# Antibody edits against a bacterial nucleotidyltransferase domain protein

A phenylalanine on a helix, with two glutamates close by, marked this site on a bacterial polymerase beta nucleotidyltransferase domain-containing protein. The binder was an antibody Fv. All structures and binding outcomes described here were computed predictions, not measurements.

Target sequence: MKLKERFLKIAEDFSVELIFLFGSQKEKGYSLLKGEKIRDTDPLADLDVGVVFKKGAFPKKPYKNFGSLYFEFAEIFSPLKIDLVFLQETESVLQFEAIKGICVFKKSREALDDYIERVLKFAADWKVMRDRIDNEFLGLGARYDK

Starting Fv: VH: QVQLQESGPGLVKPSETLSLTCTVSGFSIYGRSFHWVRQAPGKGLEWLGVIWGSGRAYYNTPFTSRLTISVDTSKNQFSLKLSSVTAADTAVYYCARIFSTFDHHWGQGTLVTVSS VL: EIVLTQSPDFQSVTPKEKVTITCRASQSGPSAFHWYQQKPDQSPKLLIKHVDTLESGIPSRFSGSGSGTDFTLTINSLEAEDAATYYCQQFDKNSATFGQGTKLEIK

Backbone model:
């Protein structure tokens, strides 16, 4: 099963809207998605994988979905250890770190832009962060579009 | 079509090593996780262990000293070796893919009898 | 180590009746929880995934529920072909555990 097909099935089964890679391992995680080999893995470092659910679809009992999502991503990003995060239940600081990362799945460009705008409303430096994220998003869009 | 198929000797002598292979067709085992599960006659399902796409295996606690799970990506196979078997190891052995509910598959199972 | 305890171990039931099978986990935590059906001389078959989501092709008379440590499989209006052994299964990060099984027979 192609990687894009796996993300689409995850999005359908779990009502996922966006997936981000962030933290120190984000580039290695992205390289794995491109089919590239990775080297010099730090066994103490985790790849941070952030998930945003569709509006109104955030699970009422998040633990119900966490284990199943964890195993799907653990296979995708093997051999990296992952740290799975449901972004909508976290502090805004962590959500800022996620949007500075790599968006590896989006249901639509509108969904991504709406989420970024919500996260940026709470920072004093919104304009600077938005410009950086838009530049990285344009790069990611080219990586994901076929 | 995805298929998992167990193969190996159906009879093993006590104290010897039980050795089974699971052949996977329809997709590559590279980067995926696979499991061994067994079922003694008339008994319940018992999870033995998993091998992850990294080559790392994890075993159910009672089996950590006797069980080895390995992978051969070039043959699209993974295998099980259980040492020092006794009559208590007589069971139907399944290879399976059960962590993913998108690609959920079981082999048909193979009976292994431990007898003199 | 998580232990799953099913109840009852065995039940003889009349067709068309409602059947409830329970599964209790020894610990709560972020994990995946599923139900399987196994008929004699067959491999296990996934019935319900993620506690309450029906697998494709499974009749709507089957349903699942639960949270924390307590989970339930329900068969509304039992059919003769539902005679089987049912297993709950929970797994965490690197391991899996099956319940001991519940055998249903038709009166």

Binder residues carry HC or LC for the heavy or light chain, and residues without a prefix belong to the target. Numbering is sequential along each chain.

At the start, HC Phe99 and LC Phe91 lay against Phe71. Glu75 formed hydrogen bonds with HC Ser33 and a salt bridge with HC Arg97, while Lys64 paired with LC Asp52. Each mutant was compared with the parent sequence, meaning the best design up to that point.

## LC F91Y

LC F91Y probably made no difference to predicted binding. Both rings rested on Phe71 from CDR-L3, and the added hydroxyl found no partner on the target. The edit was not kept.

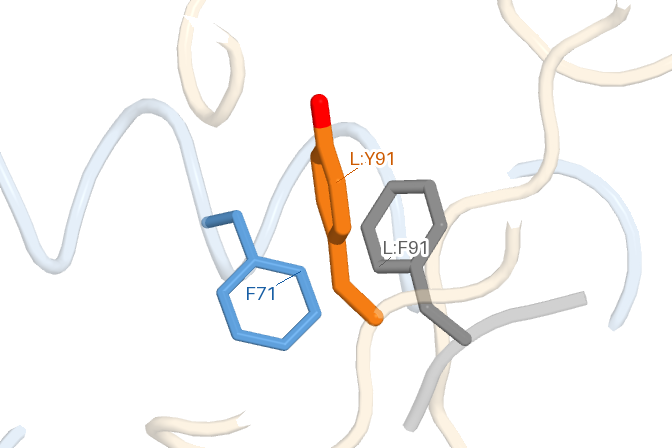
LC F91Y is shown beside Phe71, with the old side chain gray, the new one orange and the target blue. Dashes in these pictures mark polar contacts in a single prediction; the text counts only contacts that most of the models share.

## LC A32V

Predicted binding to the target, given LC A32V, rose. The CDR-L1 alanine had only grazed Gly67 and Ser68, whereas valine packed against Gly67, plausibly filling the space beside a residue with no side chain.

Elsewhere, HC Ser54 gained a hydrogen bond to Ser78, HC Thr101 replaced HC Ser100 in bonding to Glu72, and Asp13 lost its contacts with HC Phe102 and LC Lys49. This mutant became the parent sequence.

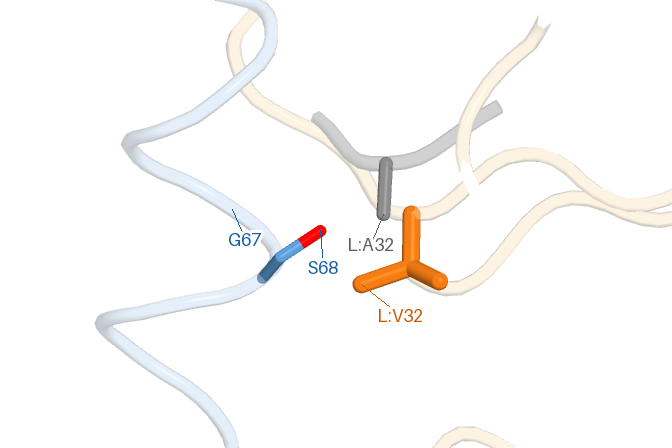
LC A32V is shown with Gly67 and Ser68.

## HC S54D, HC R97E and LC D52Y

Together, HC S54D, HC R97E and LC D52Y seemed to diminish modelled affinity greatly. The mutant could not be placed reliably on the target. The original residues had supplied, respectively, a hydrogen bond to Ser78 and salt bridges to Glu75 and Lys64. An acid facing Glu75 would be expected to repel it, but no edit was tested alone. None was kept.

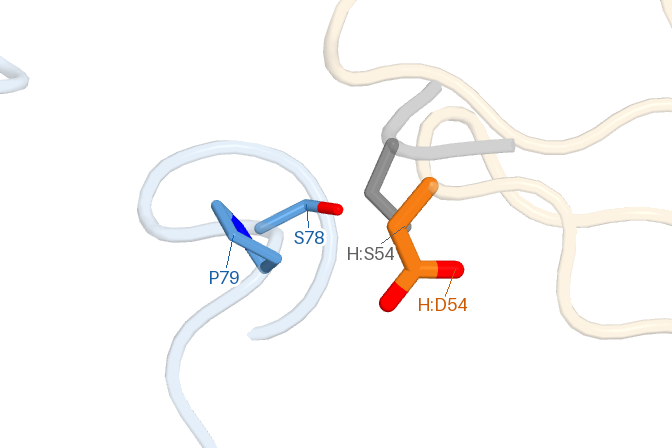
HC S54D is shown with Ser78 and Pro79.

## HC T101V, HC F102L and LC P30F

HC T101V, HC F102L and LC P30F probably had no net effect on computed binding. In CDR-H3, valine lost the threonine's hydrogen bonds to Glu72, though HC Ser100 gained one, perhaps compensating. Leucine kept the phenylalanine's packing with Lys9, Ile10 and Glu72, trading Met1 and Arg6 for Asp13. In CDR-L1, the proline's contact with Phe66 disappeared without replacement. The parent sequence stood.

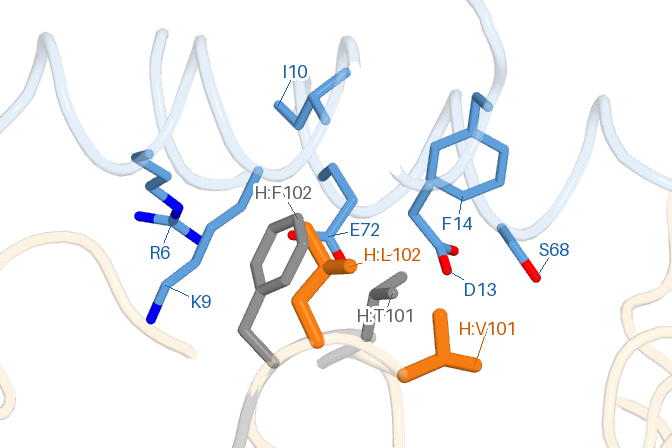
HC F102L and HC T101V are shown among Arg6, Lys9, Ile10, Asp13, Phe14, Ser68 and Glu72.

## HC R32Y, HC T101V and LC F91A

With HC R32Y, HC T101V and LC F91A, predicted binding stayed about level. The CDR-H1 tyrosine lay against Met1, Arg6 and Glu75 and bonded to the Met1 backbone, where arginine had made little contact. HC Val101 kept the backbone hydrogen bond to Glu72 but lacked the side-chain one. LC Ala91 still touched Phe71 without a ring. Gains and losses may have cancelled, and the edits were set aside.

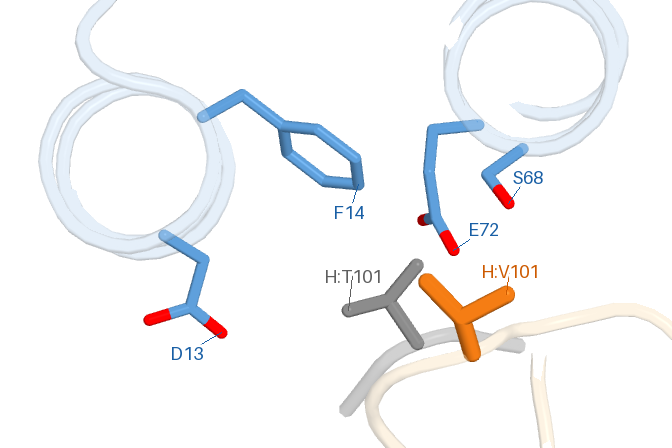
HC T101V is shown with Asp13, Phe14, Ser68 and Glu72.

## HC G53Y

HC G53Y seemed to diminish predicted affinity sharply. This CDR-H2 glycine had made no lasting target contact, and the mutant gave no dependable complex, so contacts did not explain the loss. The loop, as it then stood, may not have accommodated a large ring. Glycine was retained.

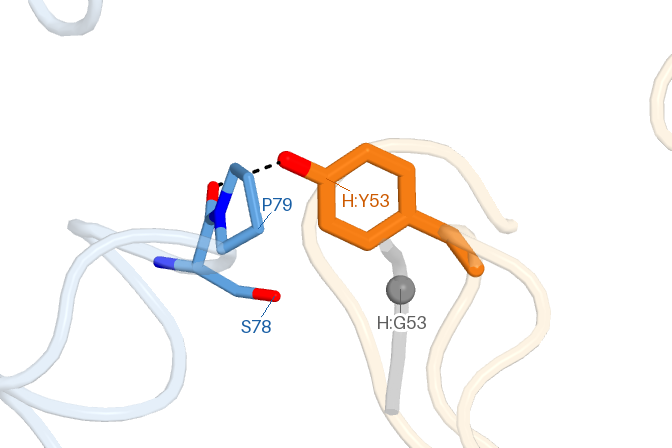
HC G53Y is shown near Ser78 and Pro79.

## HC I98D

HC I98D probably impaired binding severely, according to the prediction. The isoleucine had no consistent contact with the target, and the mutant's position was uncertain. One possible reason is that a charge in place of a hydrophobic side chain unsettled CDR-H3, whose neighbouring residues met Phe71 and Glu75. The edit was dropped.

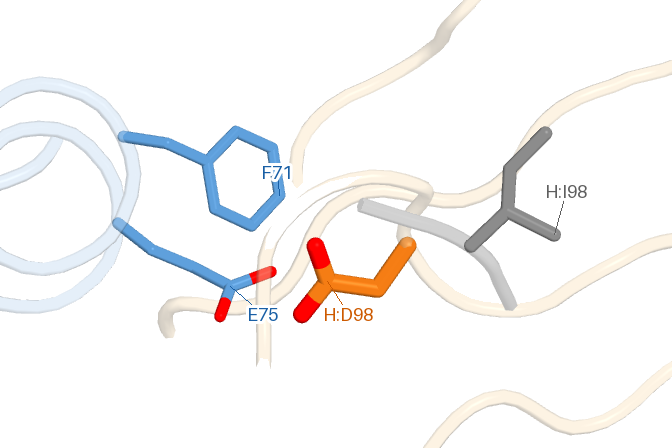
HC I98D is overlaid on the parent sequence's pose, near Phe71 and Glu75.

## HC S100T, LC D52N and LC F91V

Computed binding dropped steeply with HC S100T, LC D52N and LC F91V, and no trustworthy bound arrangement emerged. HC Ser100 had only brushed Phe71 and Glu72. Neutral asparagine could not preserve the salt bridge from LC Asp52 to Lys64, and valine removed a ring from beside Phe71. Alanine had been tolerated at LC position 91 in another combination, so ring loss alone seemed an insufficient explanation. The parent sequence was unchanged.

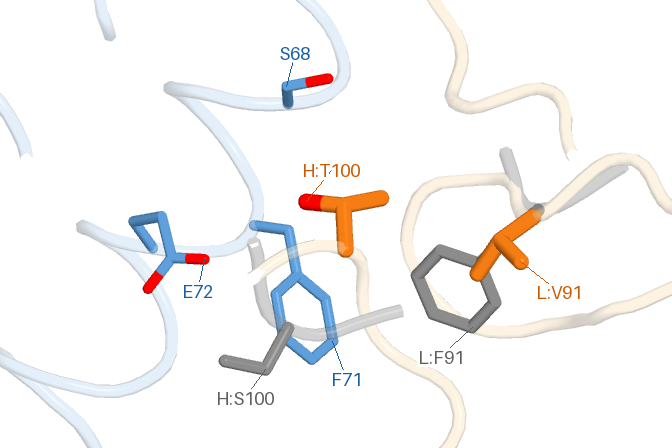
HC S100T and LC F91V are overlaid on the parent sequence's pose, with Ser68, Phe71 and Glu72.

## HC W52Y, HC F102L and LC H50Q

HC W52Y, HC F102L and LC H50Q seemed to enhance modelled affinity greatly. In CDR-H2, tryptophan had covered Phe71, Ala74 and Glu75, while the smaller tyrosine lay on Glu75 and Ser78. HC Leu102 held Lys9, Ile10 and Glu72 but released Met1 and Arg6. In CDR-L2, glutamine preserved the histidine's hydrogen bond to Ser68, and its flexible side chain also packed against Lys64 and bonded to that residue's backbone.

CDR-H1 gained hydrogen bonds too, from HC Tyr30 to the Leu32 backbone and from the HC Gly31 backbone to Arg6, while HC Thr101 lost its side-chain bond to Glu72. The benefit could not be assigned to one edit, and all three entered the parent sequence.

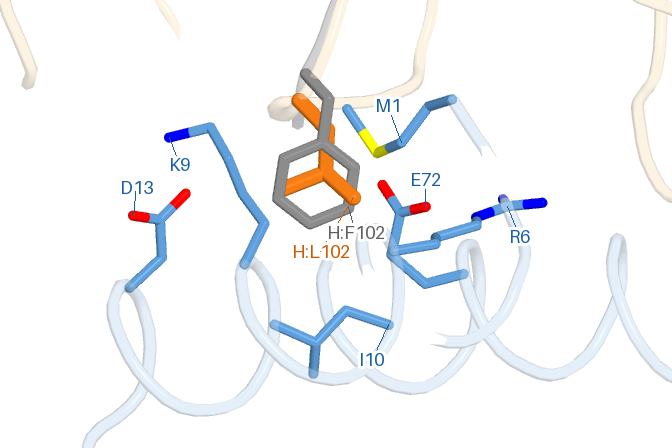
HC F102L is shown with Met1, Arg6, Lys9, Ile10, Asp13 and Glu72.

## HC G53Y beside HC Tyr52

On this parent sequence, HC G53Y probably improved predicted binding. Where glycine had offered no stable contact, tyrosine formed hydrogen bonds to the backbone of Ile76 and Ser78. The same edit had been strongly disfavored beside HC Trp52. The smaller neighbour may have made room for it, although the two backgrounds also differed at other positions. The edit was carried forward.

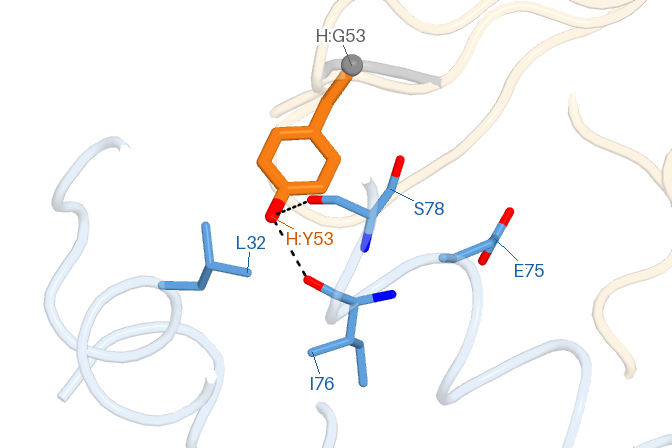
HC G53Y is shown with Leu32, Glu75, Ile76 and Ser78.

## HC Y52G, HC R97E and HC L102R

Given HC Y52G, HC R97E and HC L102R, predicted binding fell heavily, and the Fv had no reliable placement. Glycine removed the ring lying on Glu75 and Ser78, glutamate reversed the charge paired with Glu75, and arginine put a positive charge where leucine had packed by Lys9 and Ile10. Any of these could have contributed, and none was kept.

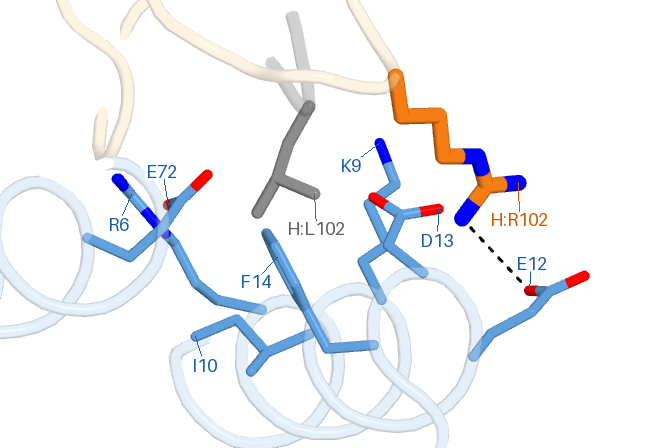
HC L102R is shown among Arg6, Lys9, Ile10, Glu12, Asp13, Phe14 and Glu72.

## HC S33R

HC S33R seemed to diminish computed affinity greatly. The CDR-H1 serine had bonded to Glu75 through both backbone and hydroxyl. Arginine kept the backbone bond, formed a salt bridge with Glu75 and reached Phe71, but HC Phe99 and HC Ser100 lost their packing on that ring. The long side chain apparently displaced CDR-H3 at a cost the new charge pair could not repay. Serine stayed.

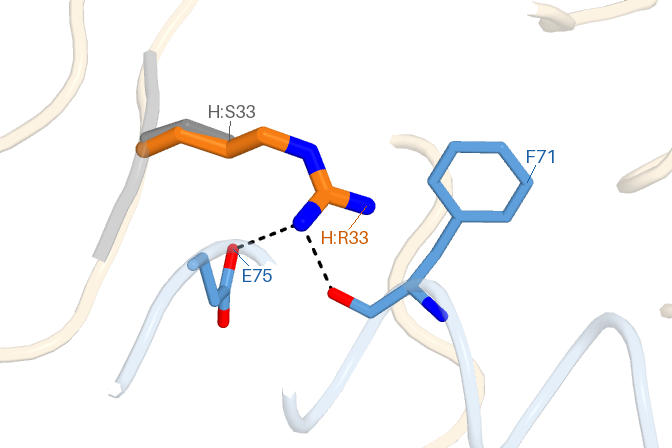
HC S33R is shown with Phe71 and Glu75.

## HC G31K

HC G31K probably impaired modelled binding. Lysine kept the glycine's backbone bond to Arg6 and added bonds to the backbones of Leu32 and Ile76. However, HC Tyr30 and HC Tyr53 lost their bonds to those same residues, suggesting that lysine competed for partners already in use. The edit was not adopted.

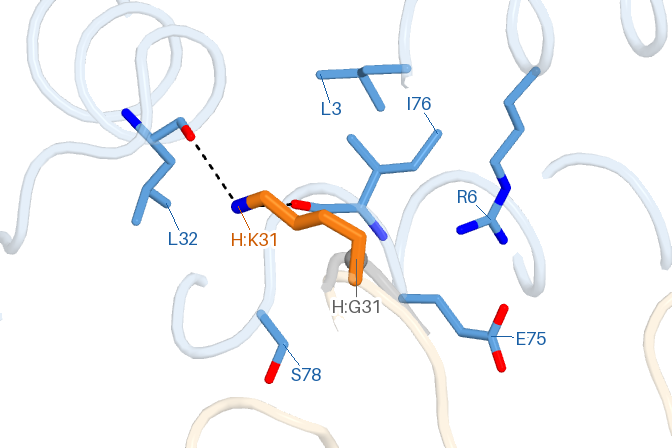
HC G31K is shown with Leu3, Arg6, Leu32, Glu75, Ile76 and Ser78.

## HC Y30F, HC I98L and LC Q50G

Predicted binding dropped sharply with HC Y30F, HC I98L and LC Q50G. Lacking a hydroxyl, HC Phe30 lost the bond to Leu32, and it touched Leu3 but no longer Lys2. LC Gly50 gave up the glutamine's bonds to Lys64 and Ser68. HC position 98 had little target contact with either residue. The lost hydrogen bonds offered a plausible, though unisolated, cause. The parent sequence was retained.

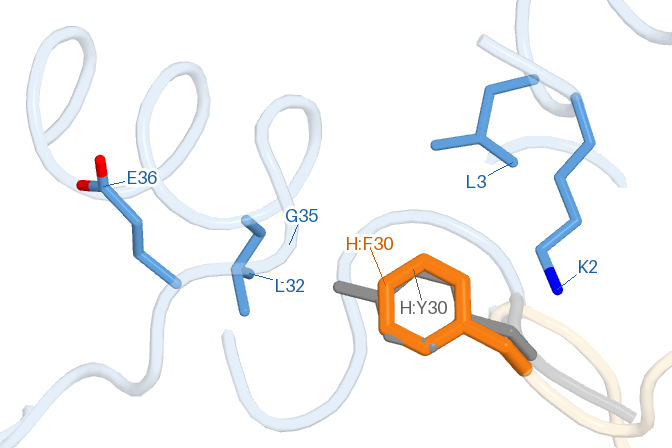
HC Y30F is shown with Lys2, Leu3, Leu32, Gly35 and Glu36.

## HC G31R, HC R56Y and LC F91W

HC G31R, HC R56Y and LC F91W seemed to diminish predicted affinity. HC Arg31 kept the backbone bond to Arg6 and reached the backbones of Leu32 and Leu33. HC Tyr56 settled on Pro79, which arginine had only skimmed, and LC Trp91 remained on Phe71. Meanwhile, HC Tyr30 lost its bond to Leu32, and HC Thr101 its backbone bond to Glu72. This resembled the competition inferred for HC Lys31, though the other edits may have mattered. None was kept.

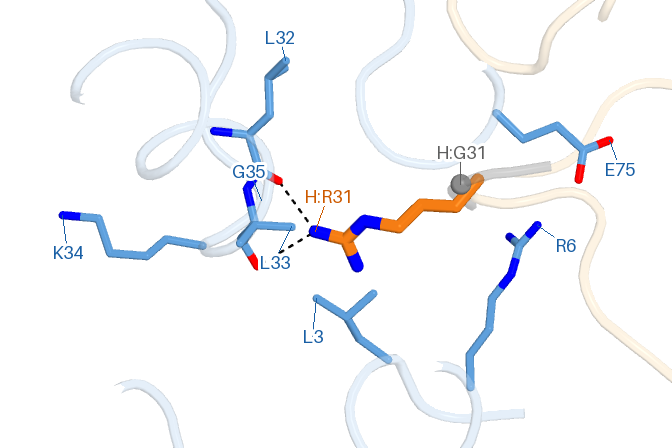
HC G31R is shown with Leu3, Arg6, Leu32, Leu33, Lys34, Gly35 and Glu75.

## The best design and what the site favored

The best design combined LC A32V, LC H50Q, HC W52Y, HC G53Y and HC F102L. It ranked far above the start in predicted binding, and its interface was modelled with confidence.

Final Fv: VH: QVQLQESGPGLVKPSETLSLTCTVSGFSIYGRSFHWVRQAPGKGLEWLGVIYYSGRAYYNTPFTSRLTISVDTSKNQFSLKLSSVTAADTAVYYCARIFSTLDHHWGQGTLVTVSS VL: EIVLTQSPDFQSVTPKEKVTITCRASQSGPSVFHWYQQKPDQSPKLLIKQVDTLESGIPSRFSGSGSGTDFTLTINSLEAEDAATYYCQQFDKNSATFGQGTKLEIK

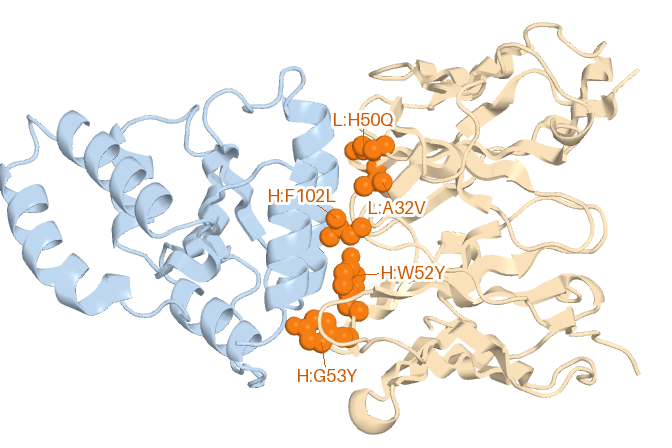
The whole final complex is shown with the target pale blue, the binder pale orange and side chains that differ from the start as orange spheres.

At the center of the site, the predictions favored small, polar HC Ser33 and positively charged HC Arg97 against Glu75. Phe71 was surrounded by HC Phe99, HC Ser100, LC Val32 and LC Phe91. Valine was preferred to alanine at LC position 32, while LC position 91 accepted tyrosine about equally. HC Ser100 and the HC Thr101 backbone bonded to Glu72, and hydrophobic HC Leu102 covered Lys9 and Ile10.

Around the edges, the favored designs used side chains able to bond to target backbone: HC Tyr30 at Leu32, HC Tyr53 at Ile76 and Ser78, and LC Gln50 at Lys64, where acidic LC Asp52 added a salt bridge. Of these, only HC Tyr53 was tested alone, and it helped only in the background containing HC Tyr52.

The predictions argued against long basic side chains at HC positions 31 and 33, aspartate at HC position 98, and combinations that removed the charge partners of Glu75 or Lys64. New contacts were a poor trade when they pushed CDR-H3 off Phe71 or took backbone partners from the tyrosines.